# Fitting a nanobody to a DUF503 protein

The target is a DUF503 domain-containing protein from Bacillota, or possibly one domain of it. The site consists of strand residues and nearby loops, mixing aromatic and polar side chains.

Target sequence: MITAICNIEIYIYESNSLKDKRKVIKSLMNRIRERYNVSVSETDYNEKWNRAVISVAHVSNSRVLGEQIIDKVIDFIEKDGRVEITNTERMTY

Starting nanobody: QVQLQESGGGLVQAGGSLRLSCAASGNSDALLRAGWYRQAPGKEREFVAAISGSGKTKYADSVKGRFTISRDNAKNTVYLQMNSLKPEDTAVYYCASIGGDYWGQGTQVTVSS

Computed backbone of the complex, before any changes:
């Protein structure tokens, strides 16, 4: 059993409030869940109005599949256009 | 210790052009990810443009095709070329470090009809 995890720090370009950020983050996470077989949650900077950490996890029996899915999620976030990825941290268990 | 300084603002007639500059002082990568924001009197601050560390650019819909952001890493300077200016572009323009907490003091742009 392989668990692939990535912590993705993002900055939200067009946020002026915690409400603005949460609307963007909820939308982004829902779109990720719709497209990829992953668990996704906001895991840090929850009280910051212009940034967040989104954590993604995938379970399978393939390290390569787990890495590919994380790559696809990162690419999806980069193409979204509302946020900038400022850091990523990968882990595998 | 990082300071961001905007320049290049002024008064221009509609249809005209201006080029804004943002220089960072201090020993930092403050403009590695950089953006321009603007604020008109009585309105909220609004995103204008951003440039990423890789050079990828993003623009607000209201300025696409008219404004261009660029960066000169050797000079630690970011530019905003503003063409086909409209009266609604009138605002104070702020340079910002994306992901950091550095902002310039702002430069006034006024577009007359």

Every structure here is a computed model of the two proteins together, and every binding outcome is predicted from those models rather than measured. Numbering runs sequentially along each chain, without an antibody scheme.

At the start, the binder's framework Y37 hydrogen-bonds to the backbone of target Y13, its F47 lies against target Y13 and E14, and its R45 meets target N16 and W49. All three CDR loops also make contact. Each mutant is built on, and compared with, the best design so far.

## CDR2 beside target Y13 and E84

Binder A50 rests against target Y13. What does A50I do?

Prediction: The mutant is expected to be a much weaker binder. No reliable pose emerges, perhaps because isoleucine branches right next to the backbone and fits awkwardly against the tyrosine.

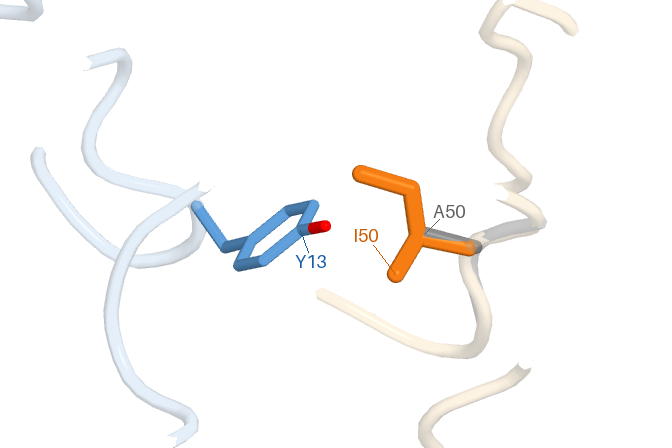
A50I laid onto the earlier pose near target Y13, with the old side chain gray, the new one orange and the target blue. Dashes in these pictures mark polar contacts in a single prediction; the text goes by what most predictions agree on, which may be fewer bonds.

Binder S52 only grazes target E84. How does S52Q fare?

Prediction: A weaker binder is expected, and its placement on the target is uncertain. There may be too little room here for a long side chain.

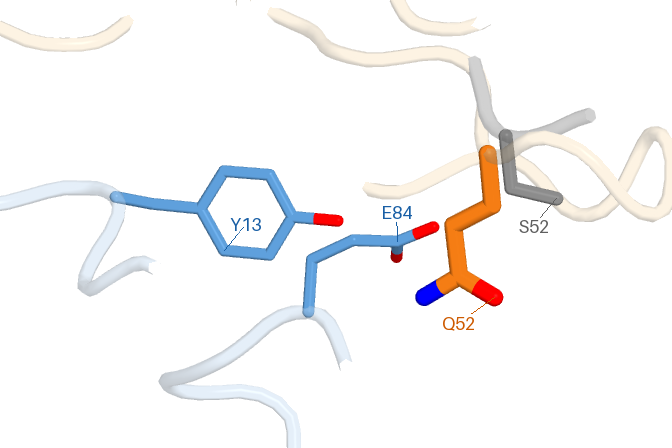
S52Q laid onto the earlier pose, with target Y13 and E84.

Binder G53 also just brushes target E84. What follows from G53S?

Prediction: This mutant is expected to be about as strong a binder as before, and it is not kept. Serine hardly reaches E84 either, which suggests a peripheral position. Elsewhere, binder R45 loses a hydrogen bond to target N16 at no apparent cost.

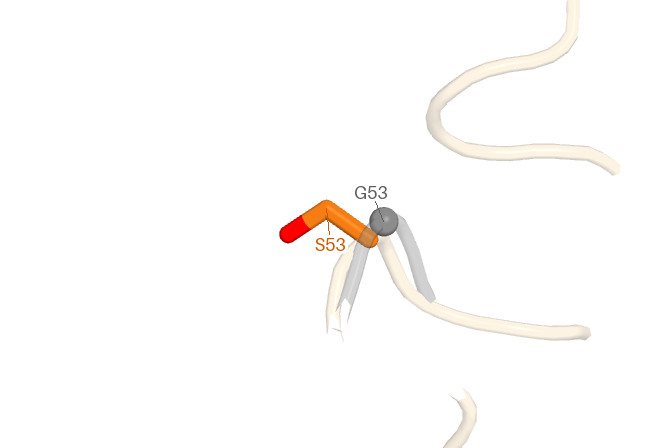
G53S, with no target residue close enough to be drawn.

## CDR3 at target Y11

Binder I98 sits against target Y11. What is the effect of I98T?

Prediction: The result is expected to be a much weaker binder, with no dependable pose. Threonine is smaller and more polar, so it probably offers the tyrosine ring too little nonpolar surface.

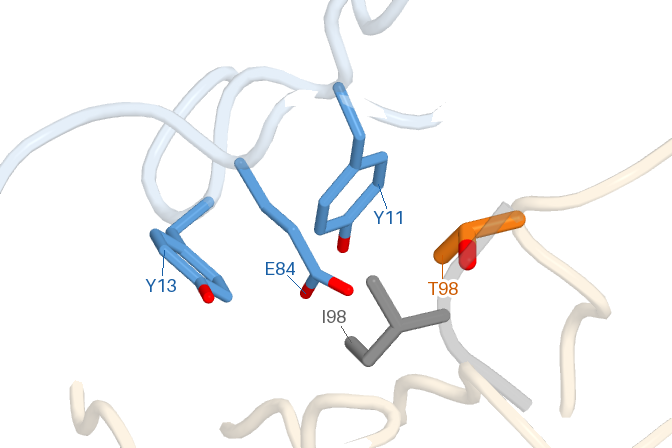
I98T with target Y11, Y13 and E84.

Beside the contact between binder I98 and target Y11, binder G99 lightly touches target Y11 and R51. What happens with I98F/G99Q?

Prediction: The double mutant is expected to be a stronger binder, and it becomes the best design so far. F98 lies against target Y11, Y13 and E84, while Q99 has no consistent partner. Binder R33 gains a hydrogen bond to the backbone of target I85, binder Y37 settles against target Y13, and binder D101 hydrogen-bonds to target N50. The broad phenyl ring plausibly fills the site better, but the mutations arrive together, so neither can take sole credit.

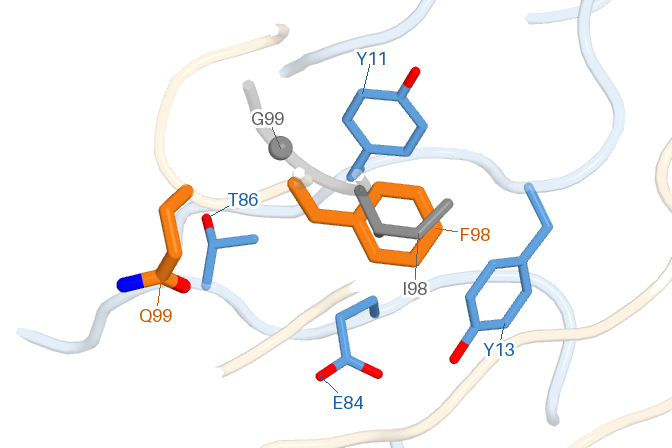
I98F/G99Q with target Y11, Y13, E84 and T86.

## CDR1 and CDR2 across target Y13 and the E84 strand

In this background, binder A50 still touches target Y13. What does A50F bring?

Prediction: It is expected to be a weaker binder. F50 reaches target Y13 and E84, but the pose shifts. Binder R33 gains contact with target Y11 while losing its packing against E84 and its bond to the I85 backbone. Binder Y37 trades packing against target Y13 for N16 and a bond to the S15 backbone. The rigid ring seems to fit only by displacing useful contacts.

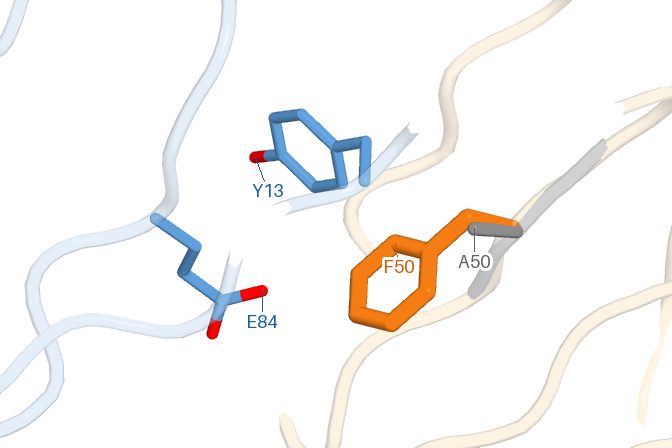
A50F with target Y13 and E84, the old binder laid onto the new pose.

Binder R33, in CDR1, lies along target E84 and T86, forming a salt bridge with E84 and a hydrogen bond to the I85 backbone. How does R33N compare?

Prediction: The expectation is a weaker binder. N33 keeps only the contact with T86, probably because asparagine is too short to engage E84.

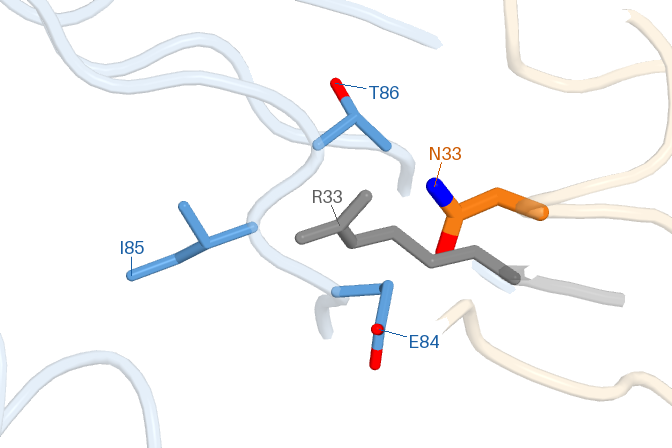
R33N with target E84, I85 and T86.

Binder K58, in CDR2, leans on target Y13 and hydrogen-bonds to the backbone of target G81. What comes of K58S?

Prediction: This mutant is expected to be a much weaker binder, and it cannot be placed with confidence. Lysine can lay its carbon chain against a ring while its amine reaches a backbone carbonyl. Serine is likely too short for either job.

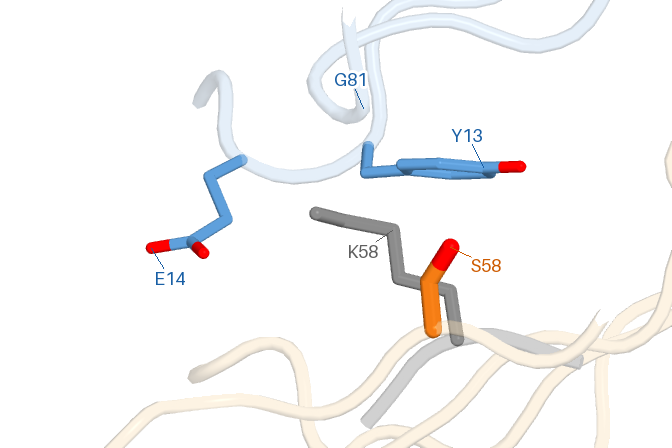
K58S with target Y13, E14 and G81.

Binder R33 remains salt-bridged to target E84 and in contact with I85 and T86. What about R33H?

Prediction: A stronger binder is expected, and the mutation is carried forward. H33 rests against E84 and T86 and hydrogen-bonds to E84, giving up the salt bridge and the I85 bond. A compact polar ring may hold this strand while sacrificing less freedom of movement than arginine does.

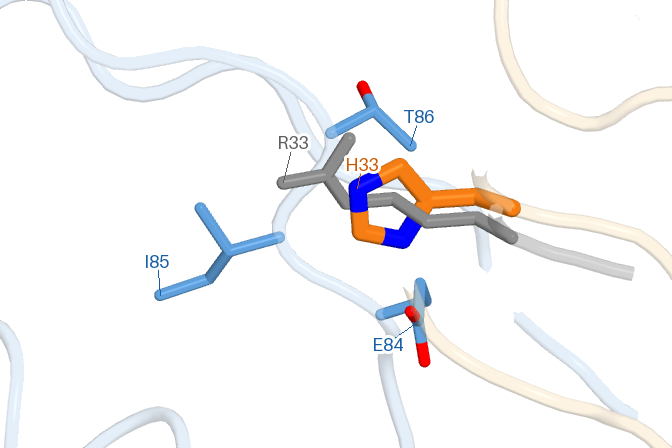
R33H with target E84, I85 and T86.

With H33 in place, binder A50 still meets target Y13. How does A50L turn out?

Prediction: The mutant is expected to be a stronger binder and is now the best design so far. L50 keeps the Y13 contact, and binder D101 gains packing and a hydrogen bond with target Y11. Leucine branches farther out than isoleucine and is smaller than phenylalanine, so it may add nonpolar surface without crowding. Those residues appear in different backgrounds, however, so shape may not be the whole explanation.

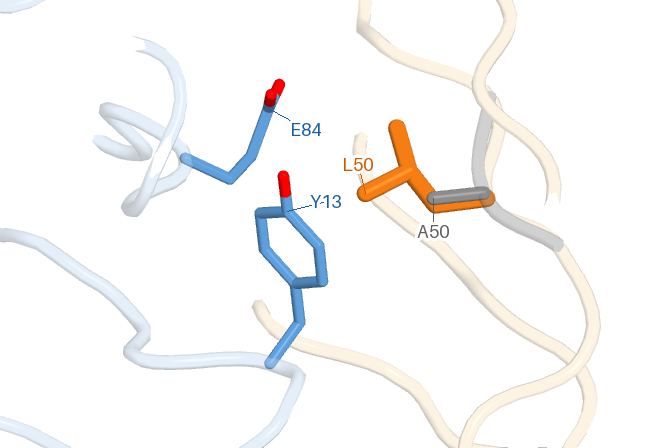
A50L with target Y13 and E84.

## Side chains around target E84 and the tyrosines

Binder F98 spans target Y11, Y13 and E84. What does F98Y do?

Prediction: It is expected to be a much weaker binder, and no trustworthy pose is found. The only addition is a hydroxyl, which may clash or be buried without a hydrogen-bond partner.

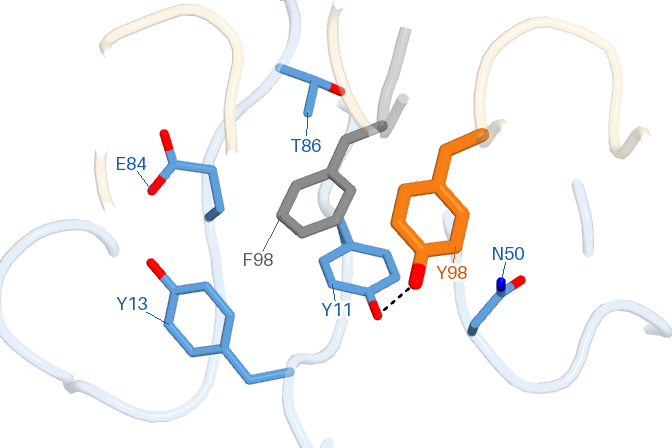
F98Y with target Y11, Y13, N50, E84 and T86.

Binder S52 still makes only glancing contact with target E84. What is the effect of S52K?

Prediction: A much weaker binder is expected. K52 lies against E84 without forming a salt bridge, and binder R45 gains a hydrogen bond to target N16. These contacts do not explain the decline, though the result agrees with S52Q in suggesting that long side chains are unwelcome here.

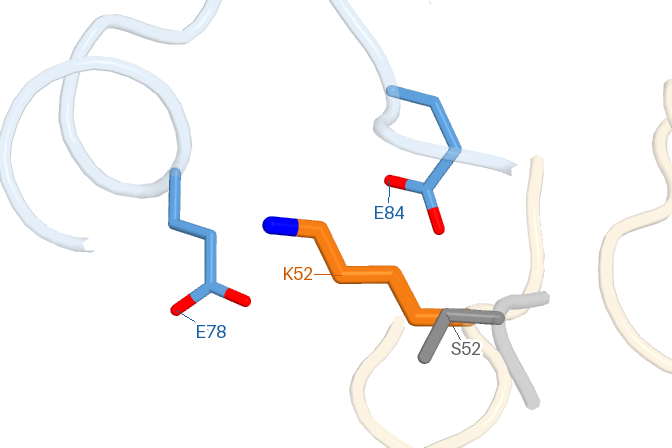
S52K with target E78 and E84.

Binder H33 contacts target E84 and T86, with a hydrogen bond to E84. What happens with H33F?

Prediction: The mutant is expected to be a much weaker binder, with no well-defined pose. Phenylalanine keeps a ring but cannot donate a hydrogen bond, so it likely suits the carboxylate poorly.

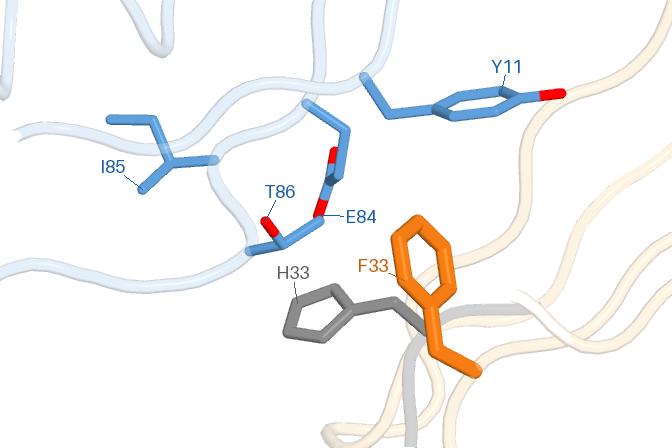
H33F with target Y11, E84, I85 and T86.

Starting again from binder H33, bonded to target E84 and touching T86, how does H33Y fare?

Prediction: This too is expected to be a much weaker binder, and its pose is unresolved. Tyrosine can donate a hydrogen bond, but its larger ring probably puts the donor out of position.

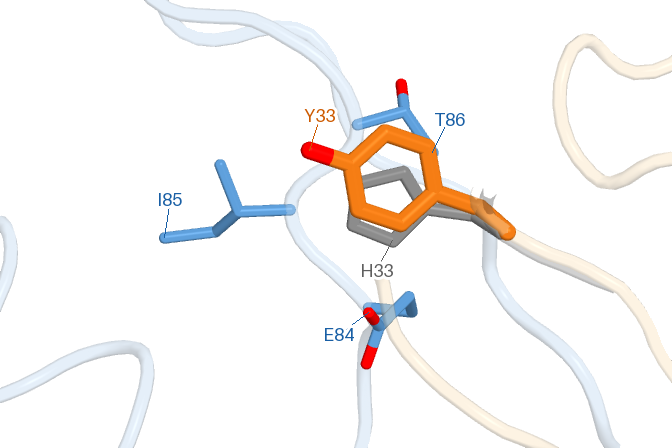
H33Y laid onto the earlier pose, with target E84, I85 and T86.

The ring of binder F98 touches target Y11, Y13 and E84. What follows from F98P?

Prediction: The expectation is a much weaker binder, with no convincing placement. Proline removes the broad aromatic surface and constrains the backbone, so it may both leave a gap and distort CDR3.

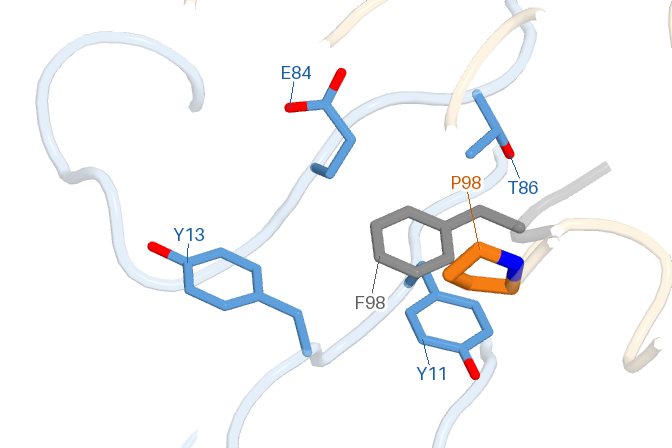
F98P laid onto the earlier pose, with target Y11, Y13, E84 and T86.

Binder L50 rests on target Y13. How does L50Y compare?

Prediction: This mutant is expected to be a much weaker binder and has no reliable pose. As with phenylalanine, the ring is probably too bulky, and the hydroxyl may add a cost of burial.

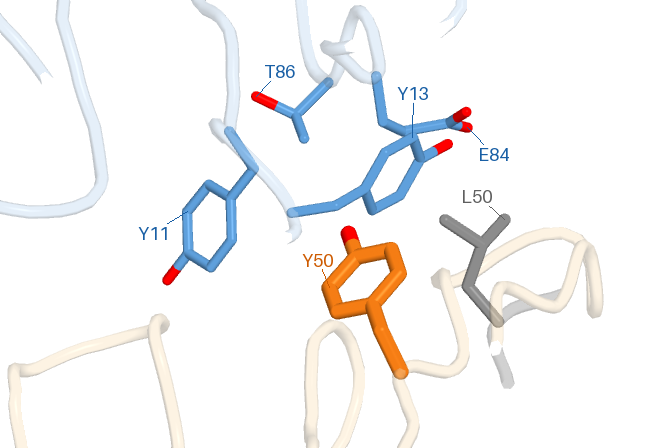
L50Y with target Y11, Y13, E84 and T86.

## The whole interface

The best design overall carries R33H/A50L/I98F/G99Q. It is expected to be a much stronger binder than the starting nanobody, and its interface is modelled with moderate confidence.

Final sequence: QVQLQESGGGLVQAGGSLRLSCAASGNSDALLHAGWYRQAPGKEREFVALISGSGKTKYADSVKGRFTISRDNAKNTVYLQMNSLKPEDTAVYYCASFQGDYWGQGTQVTVSS

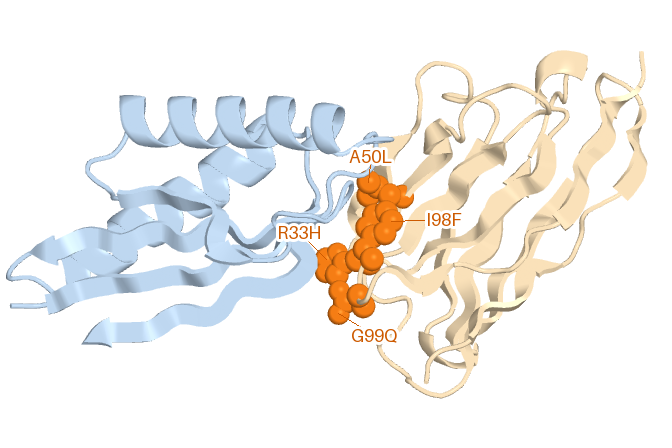
The final complex, with the target pale blue, the binder pale orange and the side chains that differ from the start as orange spheres.

The predictions favor closely fitted nonpolar side chains against target Y11 and Y13: leucine at binder position 50 and phenylalanine at 98, the latter seen only alongside Q99. At binder position 33 they favor histidine, a compact ring that hydrogen-bonds to target E84 while touching T86. They also favor keeping a small residue at binder position 52 and the long lysine at 58, which reaches the backbone of target G81.

Binder Y37, R45 and F47 meet the target loop containing Y13, E14 and N16, while binder D101 engages target Y11, N50 and R51. These contacts appear to support the interface, though no mutant tests them directly.

Within the binder, the predictions argue against isoleucine or aromatic rings at 50, long side chains at 52, serine at 58, asparagine or six-membered rings at 33, and threonine, tyrosine or proline at 98.